Editing a helical minibinder against a DUF4259 protein

The surface this binder covers is a patch of helices and loops where acidic side chains lie alongside nonpolar ones. It belongs to the DUF4259 domain-containing protein from Aquabacterium sp. A7-Y. Every structure here is predicted, and every effect comes from a computed assessment of that structure's interface, with nothing measured.

Target sequence: MLQPSEDLEMGCWAIDSFGNDDAADWIAELTEQDDWTPVDQALTTVVETIEYVEAPEAAEGLAAAEVVAAALGRPGPAATANPALVKWLDRTQPRPSRQQVETAAKAVARVLAEDSELRELWAETSDFDAWRTDVEGLLARLNV

Starting binder, 69 residues: SIEEELEELRKRIERRKGAIVERRRKLLEAIENGESPKVIRKAASRLGWAIFFYGYALDAYEKVLAEAQ

Co-folded model of the target and the binder:
């Protein structure tokens, strides 16, 4: 290794659902069009993964769930601070169905459960409790 | 103990390094095979996650070592 660990923020830079390249790329793609389909696809991918959810899919799933929460009027801080997403929500005025909200909650729960790479990676760090609290907060916003 | 914490972190660093090597190989393979942009970006993503947590483990090791001074 040739440089200090604090400079190794490639791919991820924060614990929140938007603090990584997968989420950022996914949000950029979502906001360049008006269709809800990318949200449903990201959530379904996580929910339907039985054996092991890998970090990229988990990151997209959490970002998609944050979009659902924001559409319900319960955005997290990262969603509020994302201008493209705010503009997209204002433009599209989405109204998630009951089933879409349920799928989002299931996806978030799946990321928090066993056999989740994202959970396993954060669990090895001193930031695990902060990460888990953030994701549990998202789940709570979906179930209100 | 400090020694036990450092040994655990060394093992974690080695696991993360191994993940980097494997994910780099997969990314290069996807490029060589002419996979779609989406497939290549996902392989790069998997490598990026490995790199981030490798860096986290190095930072944790350095921090524990500094506290022992």
């Amino acid at each position: 290794m040739l440089q200090p660990s604090e400079d190794l923020e490639m791919g991820c830079w924060a614990i929140d659902s938007f603090g990584n390249d997968d989420a950022a790329d996914w949000i950029a793609e979502l906001t360049e069009q008006d269709d809800w389909t990318p949200v449903d696809q990201a959530l379904t991918t996580v929910v339907e993964t039985i054996e092991y959810v890998e970090a990229p899919e988990a990151a997209e799933g959490l970002a998609a769930a944050e979009v659902v929460a924001a559409a319900l009027g319960r955005p997290g801080p990262a969603a509020t601070a994302n201008p493209a997403l705010v503009k997209w929500l204002d433009r599209t005025q989405p109204r998630p169905s009951r089933q879409q909200v349920e799928t989002a909650a299931k996806a978030v729960a799946r990321v928090l459960a066993e056999d989740s790479e994202l959970r396993e990676l954060w669990a090895e760090t001193s930031d695990f409790d902060a990460w888990r609290t953030d994701v549990e907060g998202l789940l709570a916003r979906l179930n209100v | 103990s400090i020694e036990e914490e450092l040994e655990e972190l060394r093992k974690r660093i080695e696991r993360r390094k191994g993940a980097i090597v494997e994910r780099r190989r997969k990314l290069l393979e996807a490029i060589e095979n002419g996979e779609s942009p989406k497939v290549i970006r996902k392989a790069a993503s998997r490598l990026g996650w490995a790199i981030f947590f490798y860096g986290y483990a190095l930072d944790a090791y350095e921090k524990v070592l500094a506290e022992a001074q």

From its first helix, the binder's Arg12 and Arg15 pair with the target's Glu124, and its Arg23 with the target's Glu117. The second helix presents Lys42, Ser45, Arg46, Trp49, Ile51, Phe52, Phe53 and Tyr56. Each candidate is made by editing the template, the best binder so far, and is compared with it.

1. Q: What does F52K, in the second helix, do? A: It is expected to hurt. Phe52 rests against the target's Cys12 and Trp122, whereas lysine only grazes the target's Ala14 and Gly19. The binder shifts and salt bridges rearrange elsewhere. A charged, flexible chain is probably a poor substitute for a ring on this nonpolar spot, and Phe52 stays.

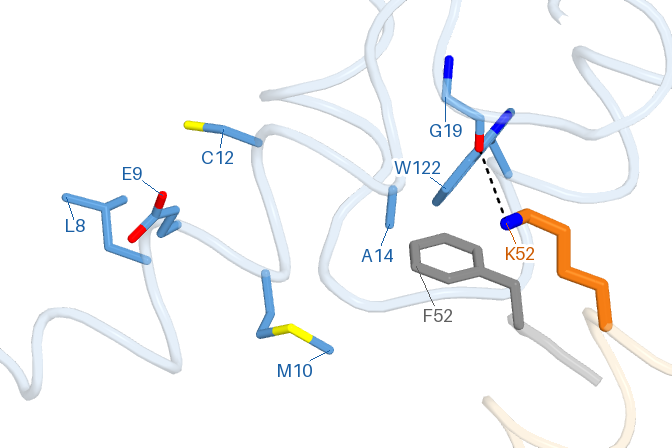
F52K, with the old side chain gray, the new one orange and target residues, including Cys12, Ala14, Gly19 and Trp122, blue. Here and below, any dashes link polar atoms that lie close in one sampled model; the discussion ignores those that don't recur across predictions.

2. Q: How do R16E and F53Y, one in each helix, fare together? A: This candidate is predicted to bind much more weakly. Arg16 brushes the target's Leu121 and Glu124, while Glu16 has no lasting contact. Tyr53 gives up phenylalanine's contact with the target's Trp122 and hydrogen-bonds to Glu124. An acid near an acidic surface could be costly, as could a hydroxyl in a nonpolar site, but this pair cannot separate them.

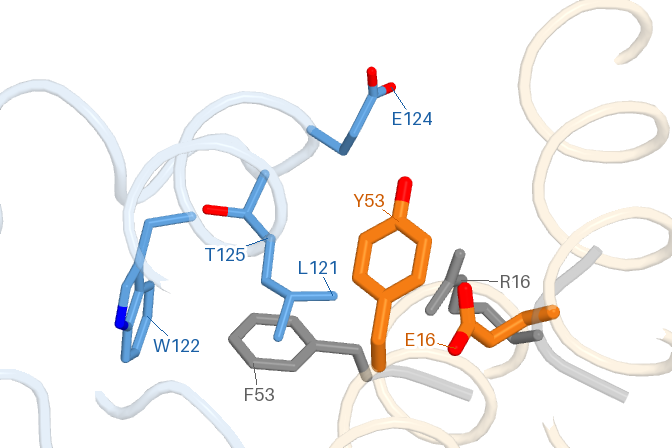
R16E and F53Y beside the target's Leu121, Trp122, Glu124 and Thr125.

3. Q: What follows from R15L, in the first helix? A: Predicted binding is about the same. Leucine loses the salt bridge to the target's Glu124, but the binder's Arg16 takes up that partner, which may compensate. The template keeps Arg15.

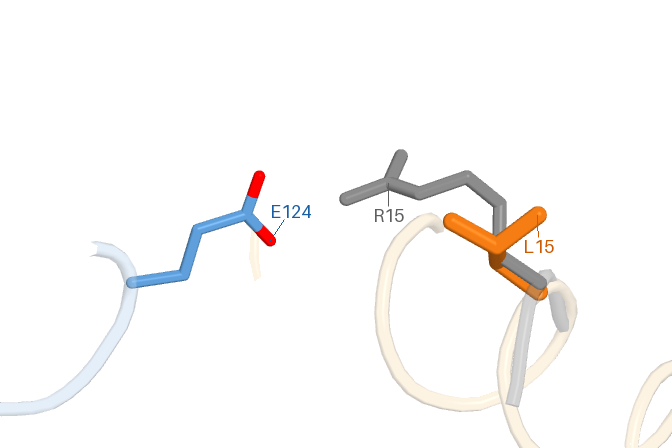
R15L near the target's Glu124.

4. Q: What about W49H, in the second helix? A: It is expected to hurt badly. Trp49 lies among the target's Cys12, Asn20, Ala55, Pro56 and Leu118 and hydrogen-bonds to Asp22. With histidine, the binder cannot be placed reliably. The smaller, more polar ring probably cannot span the site that tryptophan fills.

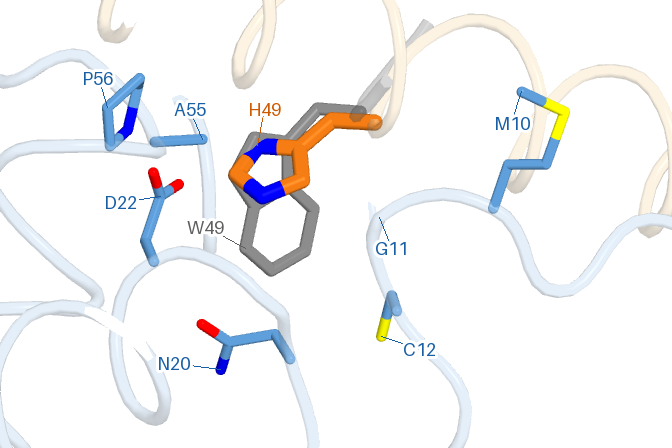
W49H, overlaid on the template's pose, with the target's Cys12, Asn20, Asp22, Ala55 and Pro56.

5. Q: What happens when K42H accompanies F53Y in the second helix? A: Much weaker binding is predicted. In the template, Lys42 touches the target's Pro56 and pairs with Glu60, while Phe53 sits against the target's Leu121, Trp122 and Thr125. The candidate has no dependable binding arrangement, so its contacts cannot show which edit is responsible.

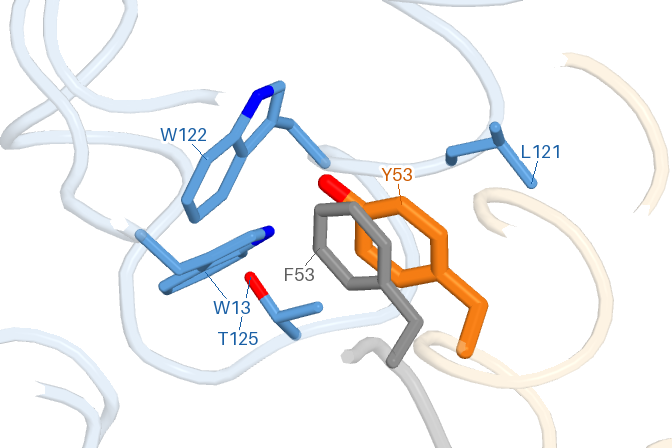
F53Y with the target's Trp13, Leu121, Trp122 and Thr125.

6. Q: How does F53V compare with the template? A: The edit is expected to hurt greatly. The phenylalanine ring covers the target's Leu121, Trp122 and Thr125, and with valine the binder's position becomes uncertain. Valine is nonpolar but short, which suggests that this site needs reach and shape as well as hydrophobicity.

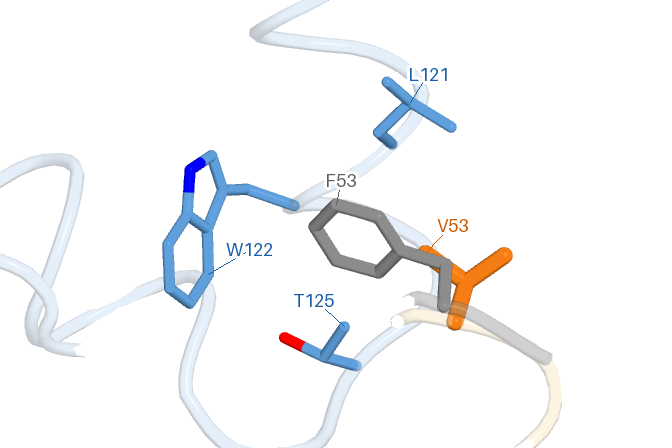
F53V with the target's Leu121, Trp122 and Thr125.

7. Q: What does R46D, a charge reversal in the second helix, do? A: The candidate is predicted to bind more weakly. Arg46 leans on the target's Pro56 and forms salt bridges with Glu54 and Glu57. Aspartate loses these contacts and puts a negative charge close to Glu54, so repulsion is a likely cause.

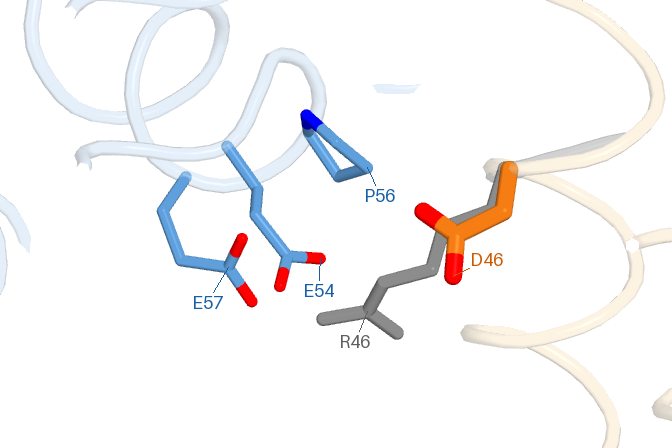
R46D beside the target's Glu54, Pro56 and Glu57.

8. Q: And R46Q, at the same position? A: This edit is expected to help. Glutamine keeps the contact with the target's Pro56 and replaces the salt bridges with a hydrogen bond to Glu54. The binder's Lys42 switches from the target's Glu60 to Glu54, and the binder's Arg16 pairs with the target's Glu124. Both shifts also occur with aspartate, so the advantage more likely lies in the fit of the neutral amide. Gln46 joins the template.

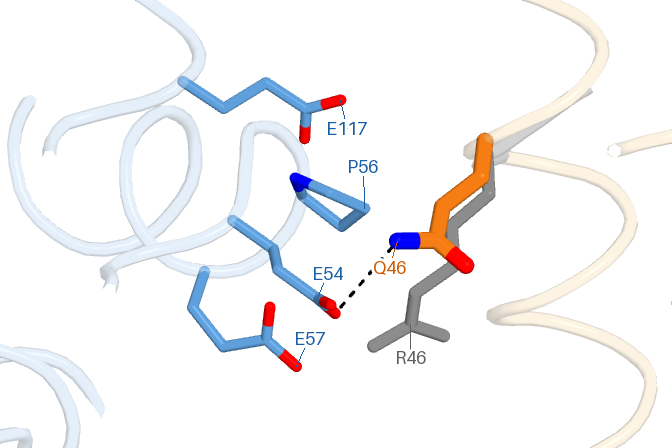
R46Q beside the target's Glu54, Pro56, Glu57 and Glu117.

9. Q: What comes of P37A with Q46R, both in the second helix? A: Weaker binding is predicted. Neither proline nor alanine at binder position 37 holds a contact with the target. Arg46 trades glutamine's hydrogen bond to the target's Glu54 for a salt bridge. Given candidate 8, the return to arginine probably explains the loss, and neither edit is kept.

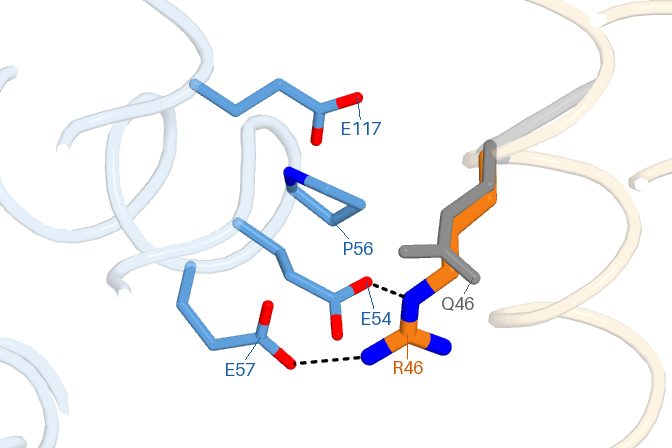
Q46R with the target's Glu54, Pro56, Glu57 and Glu117.

10. Q: How does R12L, in the first helix, fare? A: It is predicted to bind more tightly. Leucine loses arginine's hydrogen bond to the backbone of the target's Glu124 but still lies against that residue. Meanwhile the binder's Arg16 gains a hydrogen bond to the backbone of the target's Leu121. Leucine may suit the nonpolar stem of the glutamate while letting Arg16 settle. Leu12 is carried forward.

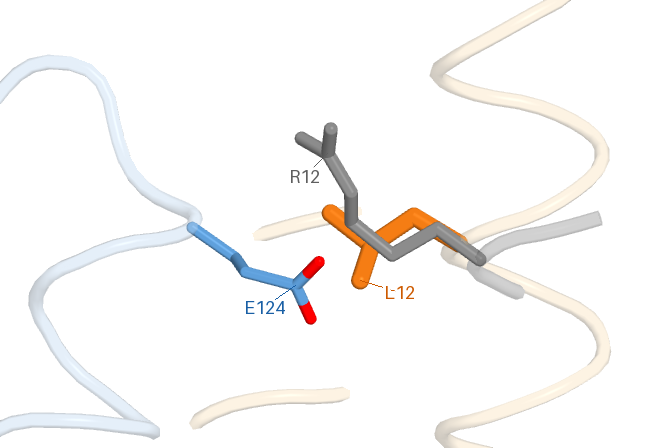
R12L next to the target's Glu124.

11. Q: What does L12N do at that position? A: It is expected to hurt. Asparagine hardly reaches the target's Glu124, and the binder's Arg16 loses its bond to the backbone of the target's Leu121. A short polar side chain seems unable to supply leucine's packing, so Leu12 remains.

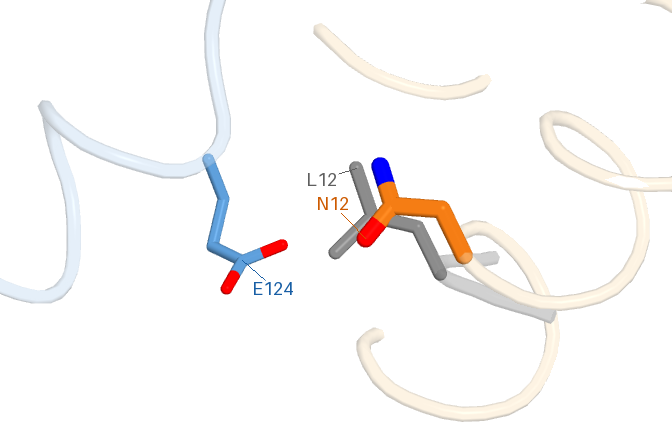
L12N next to the target's Glu124.

12. Q: What is the effect of Y56R, further along the second helix? A: Little change in binding is expected. Tyr56 rests on the target's Thr125 and Asp127 and hydrogen-bonds to Ser126 and Asp127. Arginine instead touches the target's Pro4 and forms a salt bridge with Asp127. The exchange appears roughly even, and the template retains Tyr56.

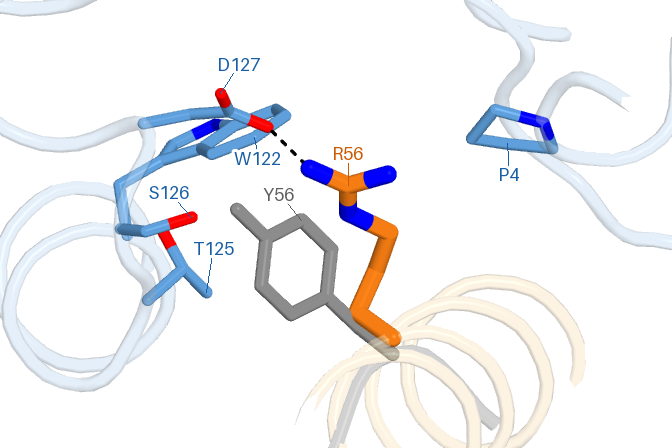
Y56R among the target's Pro4, Thr125, Ser126 and Asp127.

13. Q: What does F53Y do on its own? A: The binder is predicted to bind far more weakly. Phe53 fits against the target's Leu121, Trp122 and Thr125, but tyrosine yields no trustworthy placement. Its hydroxyl may crowd the site or be costly to bury. This edit could be enough to account for candidates 2 and 5, though their other edits may also matter.

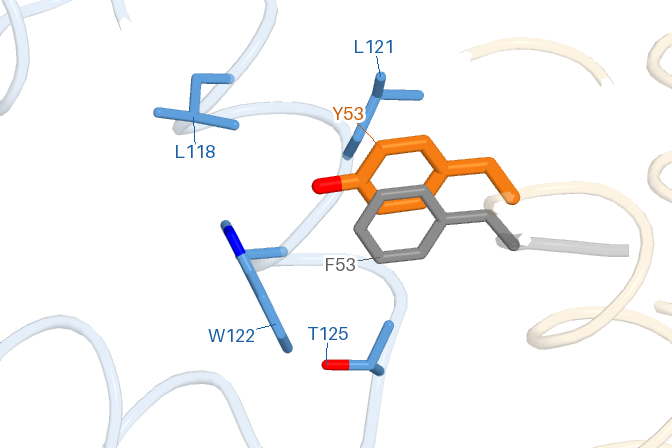
F53Y with the target's Leu118, Leu121, Trp122 and Thr125.

14. Q: How about L12H with R16F, in the first helix? A: Together they are expected to hurt. His12 touches the target's Glu124, as leucine does. Phe16 lies against the target's Leu121 but cannot donate arginine's hydrogen bond to its backbone. That loss may contribute, although neither edit is tested alone.

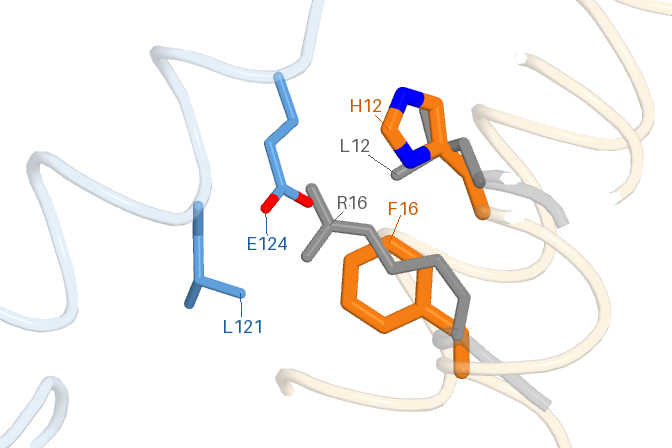
L12H and R16F near the target's Leu121 and Glu124.

15. Q: What do L12F and Q46Y, an aromatic ring in each helix, bring? A: The prediction is weaker binding. Phe12 reaches the target's Thr125 as well as Glu124. Gln46, which in this template hydrogen-bonds to the target's Glu117, gives way to a tyrosine bonded to the target's Glu54 and Glu57. The binder's Lys42 loses its salt bridge to Glu54, and its Arg16 loses the backbone hydrogen bond. Either ring might be disturbing its neighbours.

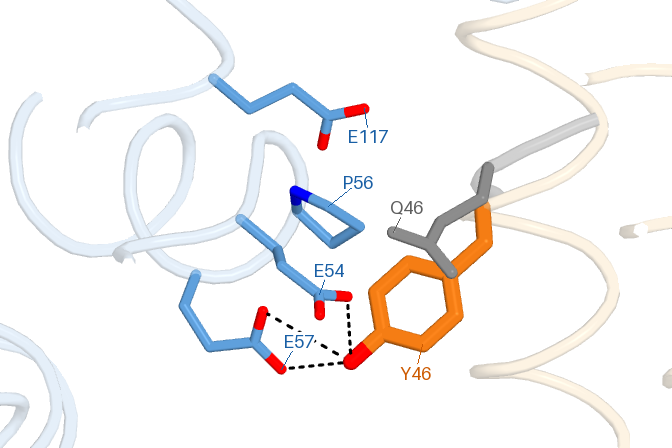
Q46Y beside the target's Glu54, Pro56, Glu57 and Glu117.

16. Q: What results from K42R with G55N, in the second helix? A: The pair is expected to help. Arg42 keeps lysine's salt bridges to the target's Glu54 and Glu57, while its packing moves to Pro56, which the binder's Ser45 stops touching. Neither glycine nor asparagine at binder position 55 has a steady target contact. Arginine may fit the acidic patch better, or replacing glycine may steady the helix, but the contacts do not settle this. Both edits enter the template.

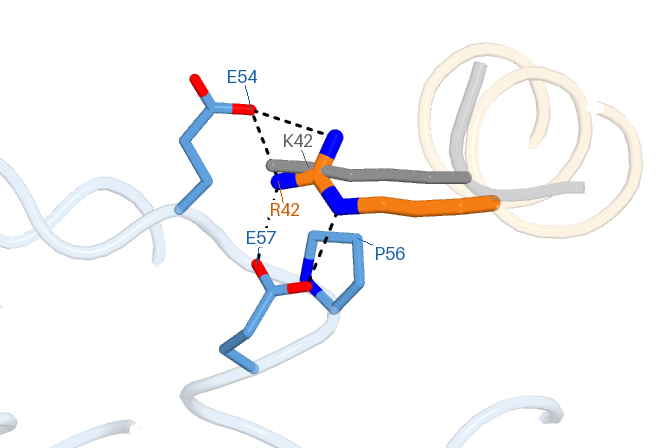
K42R beside the target's Glu54, Pro56 and Glu57.

17. Q: How do R16N and F52L, one in each helix, fare? A: They are expected to hurt severely. Asn16 loses arginine's salt bridge to the target's Glu124 and its hydrogen bond to the Leu121 backbone. Leu52 only skims the target's Trp13, where phenylalanine meets Leu2, Cys12 and Trp122. The binder shifts, and its Trp49 leaves the target's Cys12. Either smaller side chain could be responsible, and neither is adopted.

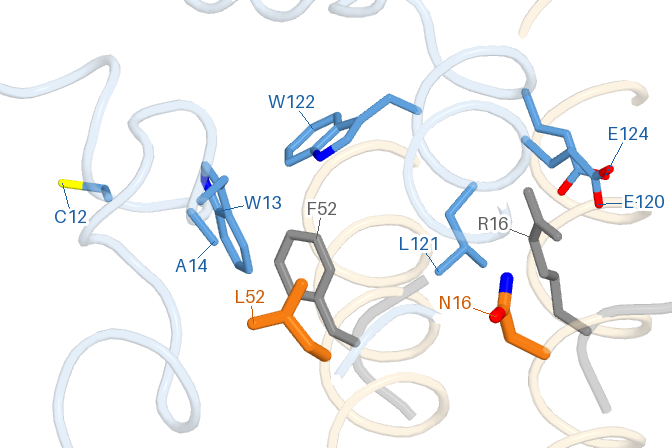
R16N and F52L with the target's Cys12, Trp13, Leu121, Trp122 and Glu124.

The best design overall is candidate 16, which carries R12L, K42R, R46Q and G55N. It is predicted to bind much more tightly than the starting binder, and its interface is modelled with confidence.

Final sequence: SIEEELEELRKLIERRKGAIVERRRKLLEAIENGESPKVIRRAASQLGWAIFFYNYALDAYEKVLAEAQ

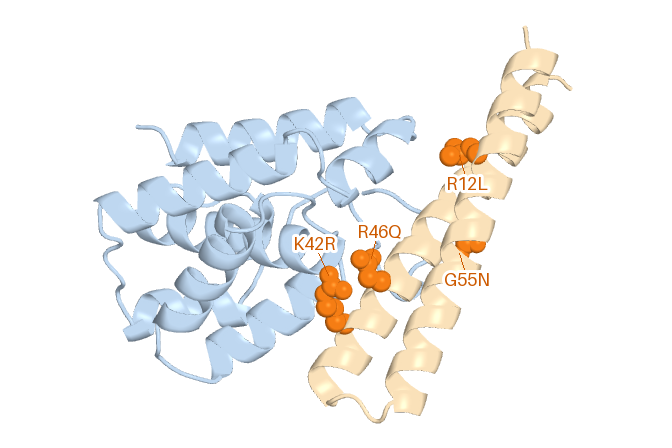
The whole final complex, with the target pale blue, the binder pale orange and the side chains that differ from the start as orange spheres.

The predictions favor an aromatic core on the binder's second helix. Trp49 spans the target's Cys12, Asn20, Ala55 and Leu118 and bonds to Asp22. Phe52 covers the target's Leu2, Cys12 and Trp122, and Phe53 covers the target's Leu121, Trp122 and Thr125. Histidine at 49, lysine at 52, and valine or tyrosine at 53 are all disfavored.

Around that core, an acidic target does not call for positive charge everywhere. The predictions prefer neutral glutamine at binder position 46 to arginine or aspartate, and leucine at 12 to arginine or asparagine. Arg42, facing the target's Glu54 and Glu57, is favored together with Asn55. Arg16 seems worth keeping near the target's Leu121 and Glu124, though it is only ever replaced alongside another edit. Binder positions 15 and 56 are more forgiving, accepting leucine and arginine respectively. Above all, the predictions favor avoiding smaller or more polar side chains in the aromatic core, and keeping negative charge away from the target's Glu54.